Student: What surface does this nanobody cover on its target, an archaeal S49 family peptidase?

The target sequence is MTPRERELMTGMGNCYASCHEDFEHTVEMVGDARGLSIDQVKSMLEDIRGKYGKDLDYQKLRGRLPKDFPL

The starting nanobody is EVQLVESGGGVVQPGGSLRLSCAASGFTVSIAPLYWYRQAAGIERELIASIKRDESTYYVDSVKGRFTISRDNSENTMYLQMNSLRAEDTGLYYCAALFYDEDEGNDLVMYWGQGTLVTVSS

Tutor: It covers a mostly helical patch, where target G11, C19, M29, V30 and A33 offer nonpolar contacts among charged residues such as E21, E28, D32 and R34. Numbering runs sequentially along each chain, not by an antibody scheme. All structures and binding outcomes here are computed, not measured. Each variant is compared with the template, the best design so far.

Student: Binder L108, in CDR3, rests against target G11, V30 and A33, with a backbone hydrogen bond to N14. How does L108→V rate?

Tutor: Harmful, by prediction. No reliable pose emerges, but valine's shorter reach may fit poorly in this version of the loop.

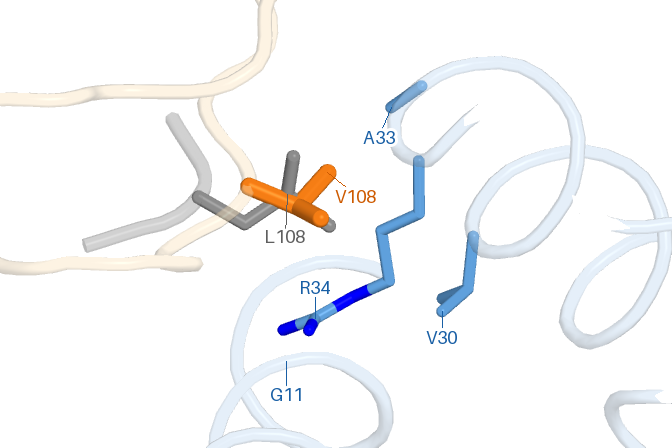
L108→V, with the old side chain gray, the new one orange, and target G11, V30, A33 and R34 blue. The close-ups each come from a single predicted structure, whose polar contacts are dashed; only those that persist from model to model count as bonds in the text.

Student: Binder L98, also in CDR3, touches target M29 and A33. Before I order L98→V, does it hurt binding?

Tutor: Yes, predicted binding suffers. The pose is uncertain, though valine may be too short to reach that nonpolar surface.

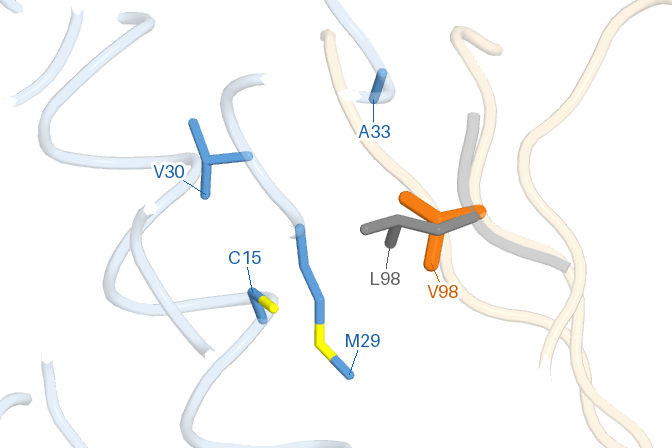
L98→V beside target C15, M29, V30 and A33.

Student: Binder P33, in CDR1, lies against target D32 and A33. Does P33→W strengthen the hold?

Tutor: No, modelled binding gets far weaker, with no convincing placement. A bulky indole probably lacks room so close to the target helix.

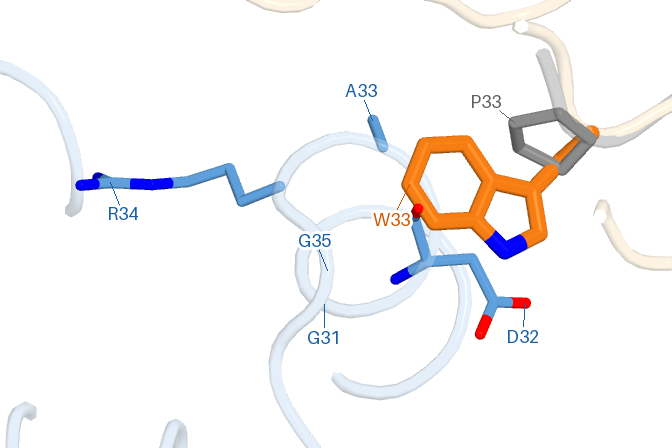
P33→W laid onto the template's pose, near target D32, A33 and R34.

Student: Binder I31, in CDR1, makes no consistent target contact. True or false: I31→E changes binding very little.

Tutor: False; predicted binding deteriorates, and the pose becomes unreliable. Direct contacts do not explain this result.

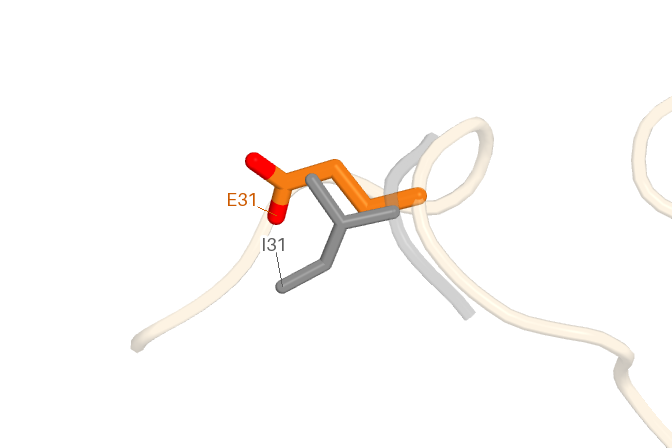
I31→E, with no target residue close enough to draw.

Student: Binder K52, in CDR2, forms salt bridges with target E28 and D32. Does K52→T make the nanobody stick better?

Tutor: No, it is expected to bind worse. There is no dependable pose, but short, neutral threonine presumably cannot replace a long, positive side chain beside these carboxylates.

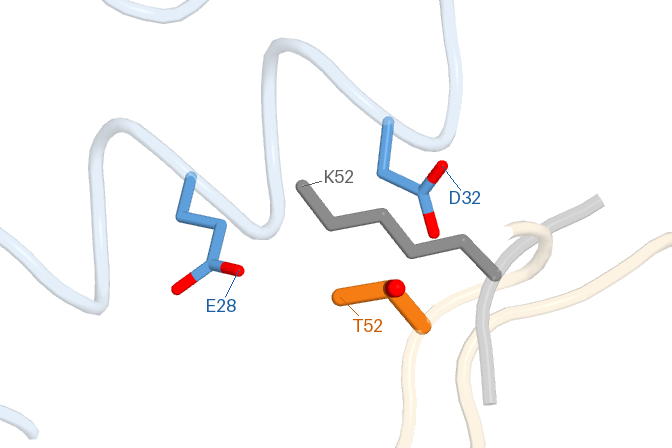
K52→T beside target E28 and D32.

Student: Would K52→R/L108→I raise or lower binding? It changes both that salt-bridging lysine and the leucine against target G11, V30 and A33.

Tutor: Lower it, the prediction says, leaving the placement unresolved. Charge and hydrophobicity are preserved, so shape may matter, but neither mutation can be blamed alone.

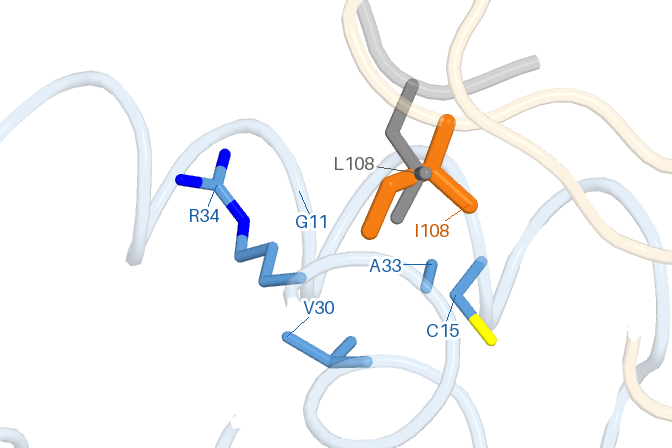
L108→I near target G11, V30, A33 and R34.

Student: Binder Y58 in CDR2 grazes target H25, while Y100 in CDR3 meets target A33 and R34. How would you rate Y58→F/Y100→F?

Tutor: Neutral in the model, so the template stays. F58 still brushes H25, and F100 keeps the R34 contact. Neither hydroxyl seems essential here.

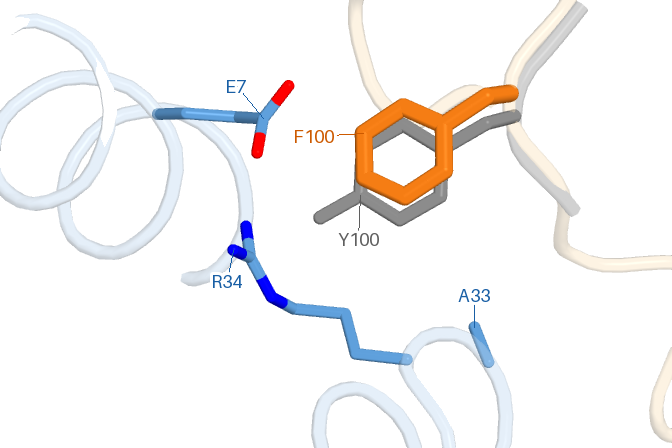
Y100→F beside target E7, A33 and R34.

Student: Binder P33 contacts target D32 and A33, and binder L98 contacts M29 and A33. Does P33→L/L98→I hurt binding?

Tutor: Yes, computed binding suffers, and no trustworthy pose results. Extra bulk at 33, altered branching at 98, or both could be responsible.

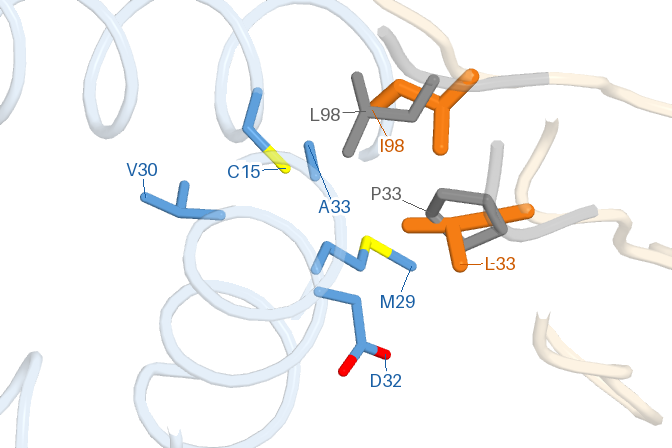
P33→L/L98→I near target C15, M29, D32 and A33.

Student: Binder D107, in CDR3, only skims target N14. Does D107→N strengthen binding?

Tutor: Yes, predicted binding strengthens, and this variant becomes the template. N107 lightly touches target T10 and N14. Such faint contacts explain little, though shedding a negative charge may help against a site rich in acidic residues.

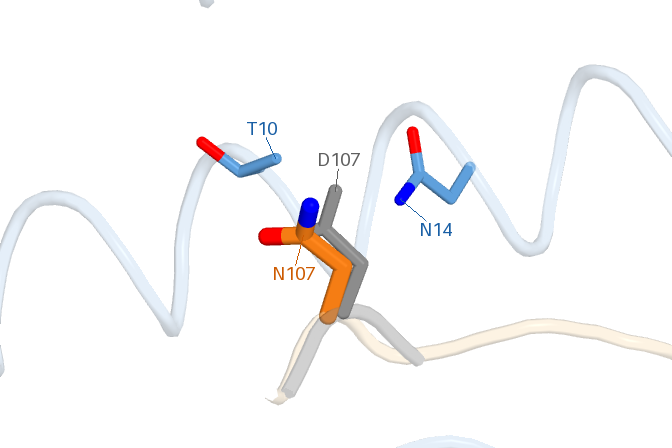
D107→N beside target T10 and N14.

Student: Binder L108 now sits against target G11 and V30, keeping its backbone bond to N14. True or false: L108→Q makes little difference.

Tutor: False; modelled binding deteriorates. Without a firm pose, I can only infer that a polar amide suits this nonpolar spot poorly.

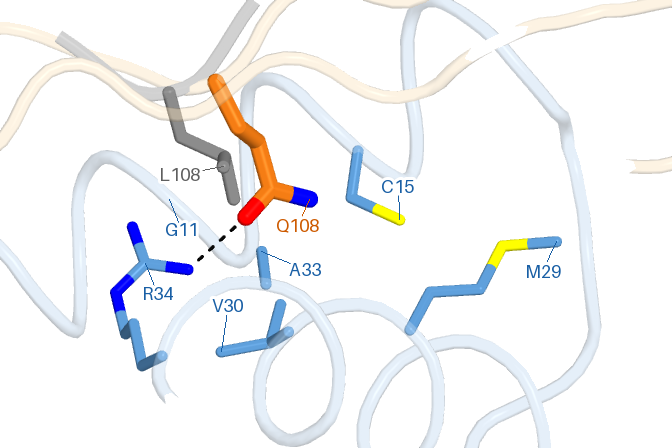
L108→Q near target G11, C15, V30 and A33.

Student: Starting from those same leucine contacts, does L108→V improve binding with N107 present?

Tutor: No, the prediction is worse. V108 keeps the N14 backbone bond and G11 contact but trades target V30 for A33 and R34. Elsewhere, binder K52 loses its salt bridge to target D32, and binder Y100 loses its packing against target E7. These surroundings seem to accommodate valine poorly.

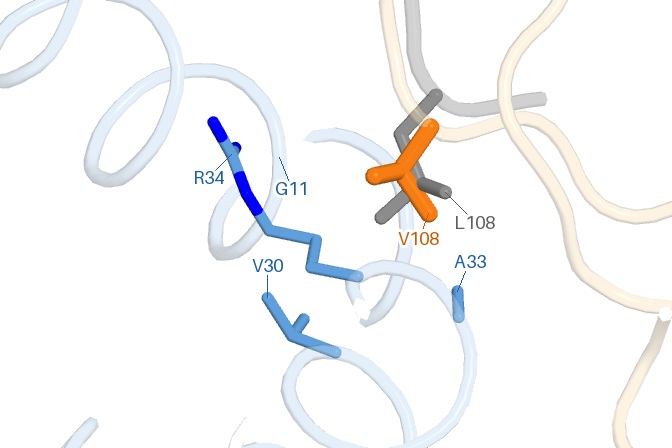
L108→V beside target G11, V30, A33 and R34.

Student: Binder N107 brushes target T10 and N14, and M110, also in CDR3, lies on target S18, C19 and M29. Would N107→R/M110→L raise or lower binding?

Tutor: Lower it sharply, by prediction, with no credible pose. Branched leucine may fit worse than flexible methionine, or arginine may crowd the interface; the pair does not separate these possibilities.

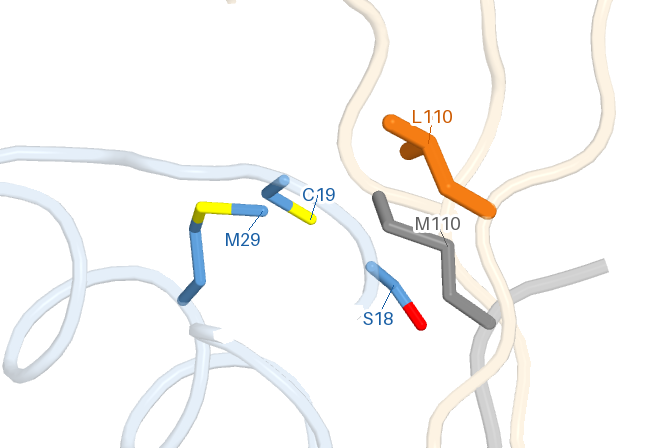
M110→L beside target S18, C19 and M29.

Student: Binder L98 meets target M29 and A33, and binder L108 meets G11 and V30. How does L98→K/L108→S rate?

Tutor: Very harmful in the model, which finds no settled placement. Replacing both leucines with charged or polar residues probably strips away hydrophobic packing, though their separate effects are unknown.

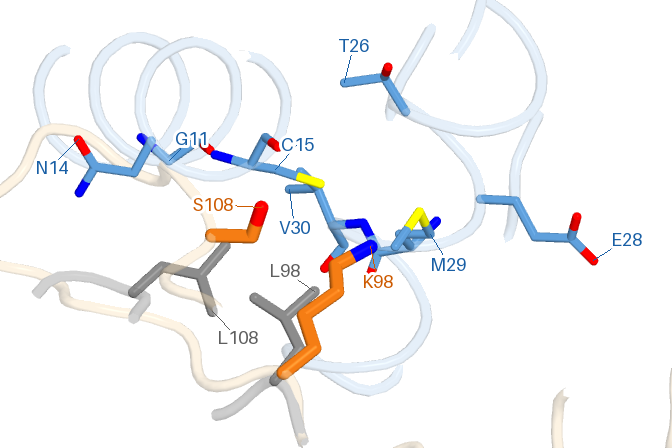
L98→K/L108→S laid onto the template's pose, near target G11, C15, M29 and V30.

Student: Back at binder P33, against target D32 and A33, does P33→K hurt binding?

Tutor: Yes, predicted binding suffers badly, and the pose is uncertain. Lysine could in principle pair with D32, but as with tryptophan, its size probably counts against it.

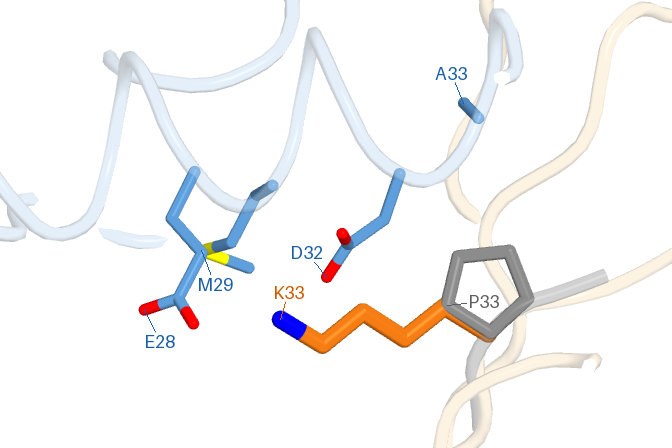
P33→K laid onto the template's pose, near target E28, M29, D32 and A33.

Student: Binder Y58 makes only glancing contact with target H25. Does Y58→K tighten the hold?

Tutor: Yes, computed binding strengthens, and K58 joins the template. It lies against target E28 and forms a salt bridge with it, likely turning a marginal position into a useful charge pair.

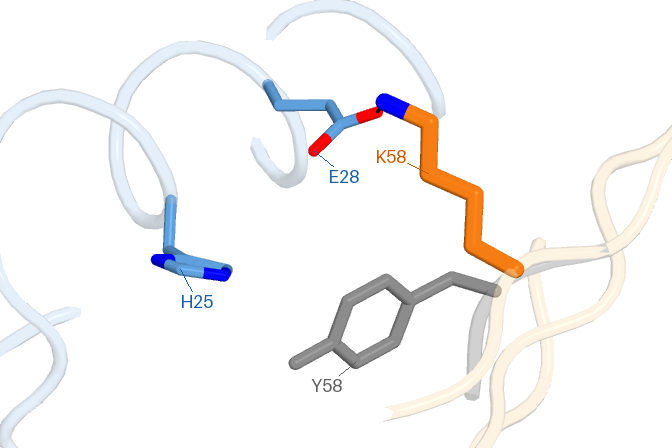
Y58→K beside target H25 and E28.

Student: Binder P33 still rests on target D32 and A33. True or false: P33→G changes binding very little.

Tutor: False; predicted binding improves, and G33 is carried forward. Glycine hardly touches D32, but binder R53 now contacts that residue and makes a backbone hydrogen bond to it. Binder K52 loses its D32 salt bridge, and binder L98 its A33 contact. Removing the proline ring may let the neighbouring loop settle against the helix, outweighing those losses.

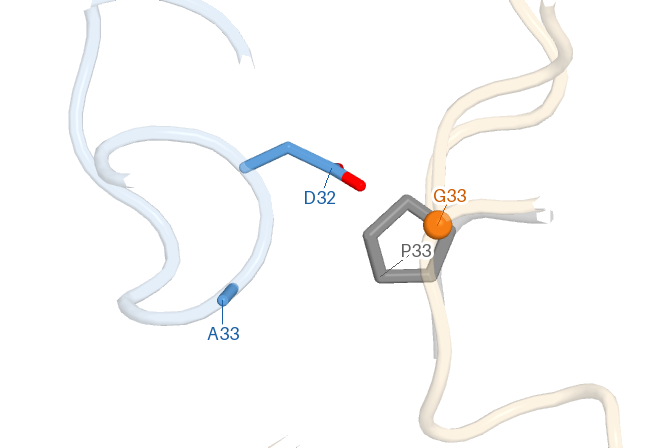
P33→G beside target D32 and A33.

Student: Binder Y100 now touches target E7, A33 and R34, hydrogen bonding to E7. Binder L108 retains G11, V30 and its N14 backbone bond. Does Y100→V/L108→V make the nanobody stick better?

Tutor: Yes, modelled binding improves greatly, and both mutations are kept. V100 rests on R34, while V108 contacts A33 and R34 and preserves the N14 bond. Binder Y37 gains contact with target C19, and binder L98 with target C15 and A33.

The smaller side chains may together let CDR3 seat more closely. L108→V alone is unfavourable in the earlier templates, so its effect may depend on V100, G33 or K58. Neither valine can take the credit separately.

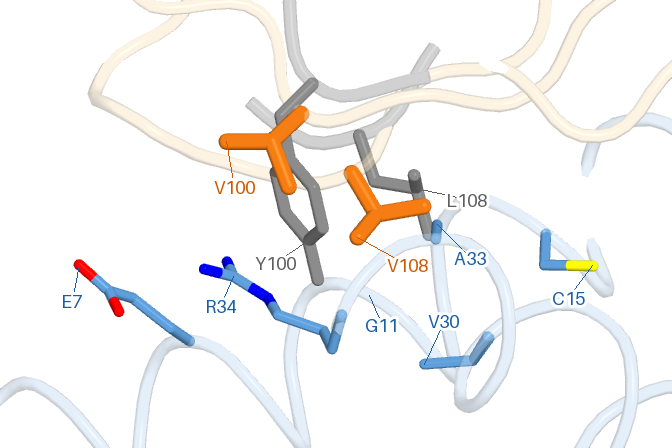
Y100→V/L108→V near target E7, G11, V30, A33 and R34.

Student: Which design comes out best overall?

Tutor: The one carrying P33→G/Y58→K/Y100→V/D107→N/L108→V. It is predicted to bind far better than the start, with a confidently modelled interface.

Its sequence is EVQLVESGGGVVQPGGSLRLSCAASGFTVSIAGLYWYRQAAGIERELIASIKRDESTKYVDSVKGRFTISRDNSENTMYLQMNSLRAEDTGLYYCAALFVDEDEGNNVVMYWGQGTLVTVSS

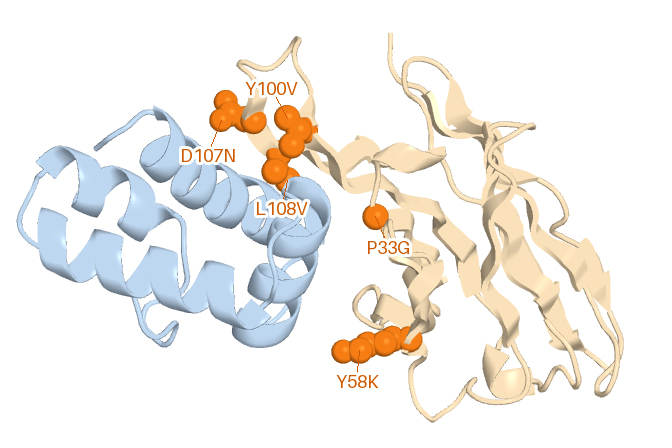
The whole final complex, with the target pale blue, the binder pale orange, and side chains that differ from the start as orange spheres.

Student: So what does this target want from a binder?

Tutor: The predictions favor a hydrophobic centre supplied by CDR3: L98 on target C15, M29 and A33, M110 on S18 and C19, and compact valines together at 100 and 108 beside R34. Binder Y35 adds packing on M29. Backbone hydrogen bonds link binder V108 to target N14 and binder N106 to R34, while framework Y37 and W112 hydrogen bond to target E21 and S18, respectively.

Along the target's acidic stretch, they favor lysines at binder 52 and 58 pairing with E28, and binder R53 hydrogen bonding to D32. They also prefer glycine at binder 33 and neutral asparagine over aspartate at 107.

They argue against large side chains at 33, glutamate at 31, threonine at 52, valine at 98 and polar replacements in the hydrophobic centre. Judge position 108 together with its surroundings, since valine there appears in both weaker and much stronger predicted binders.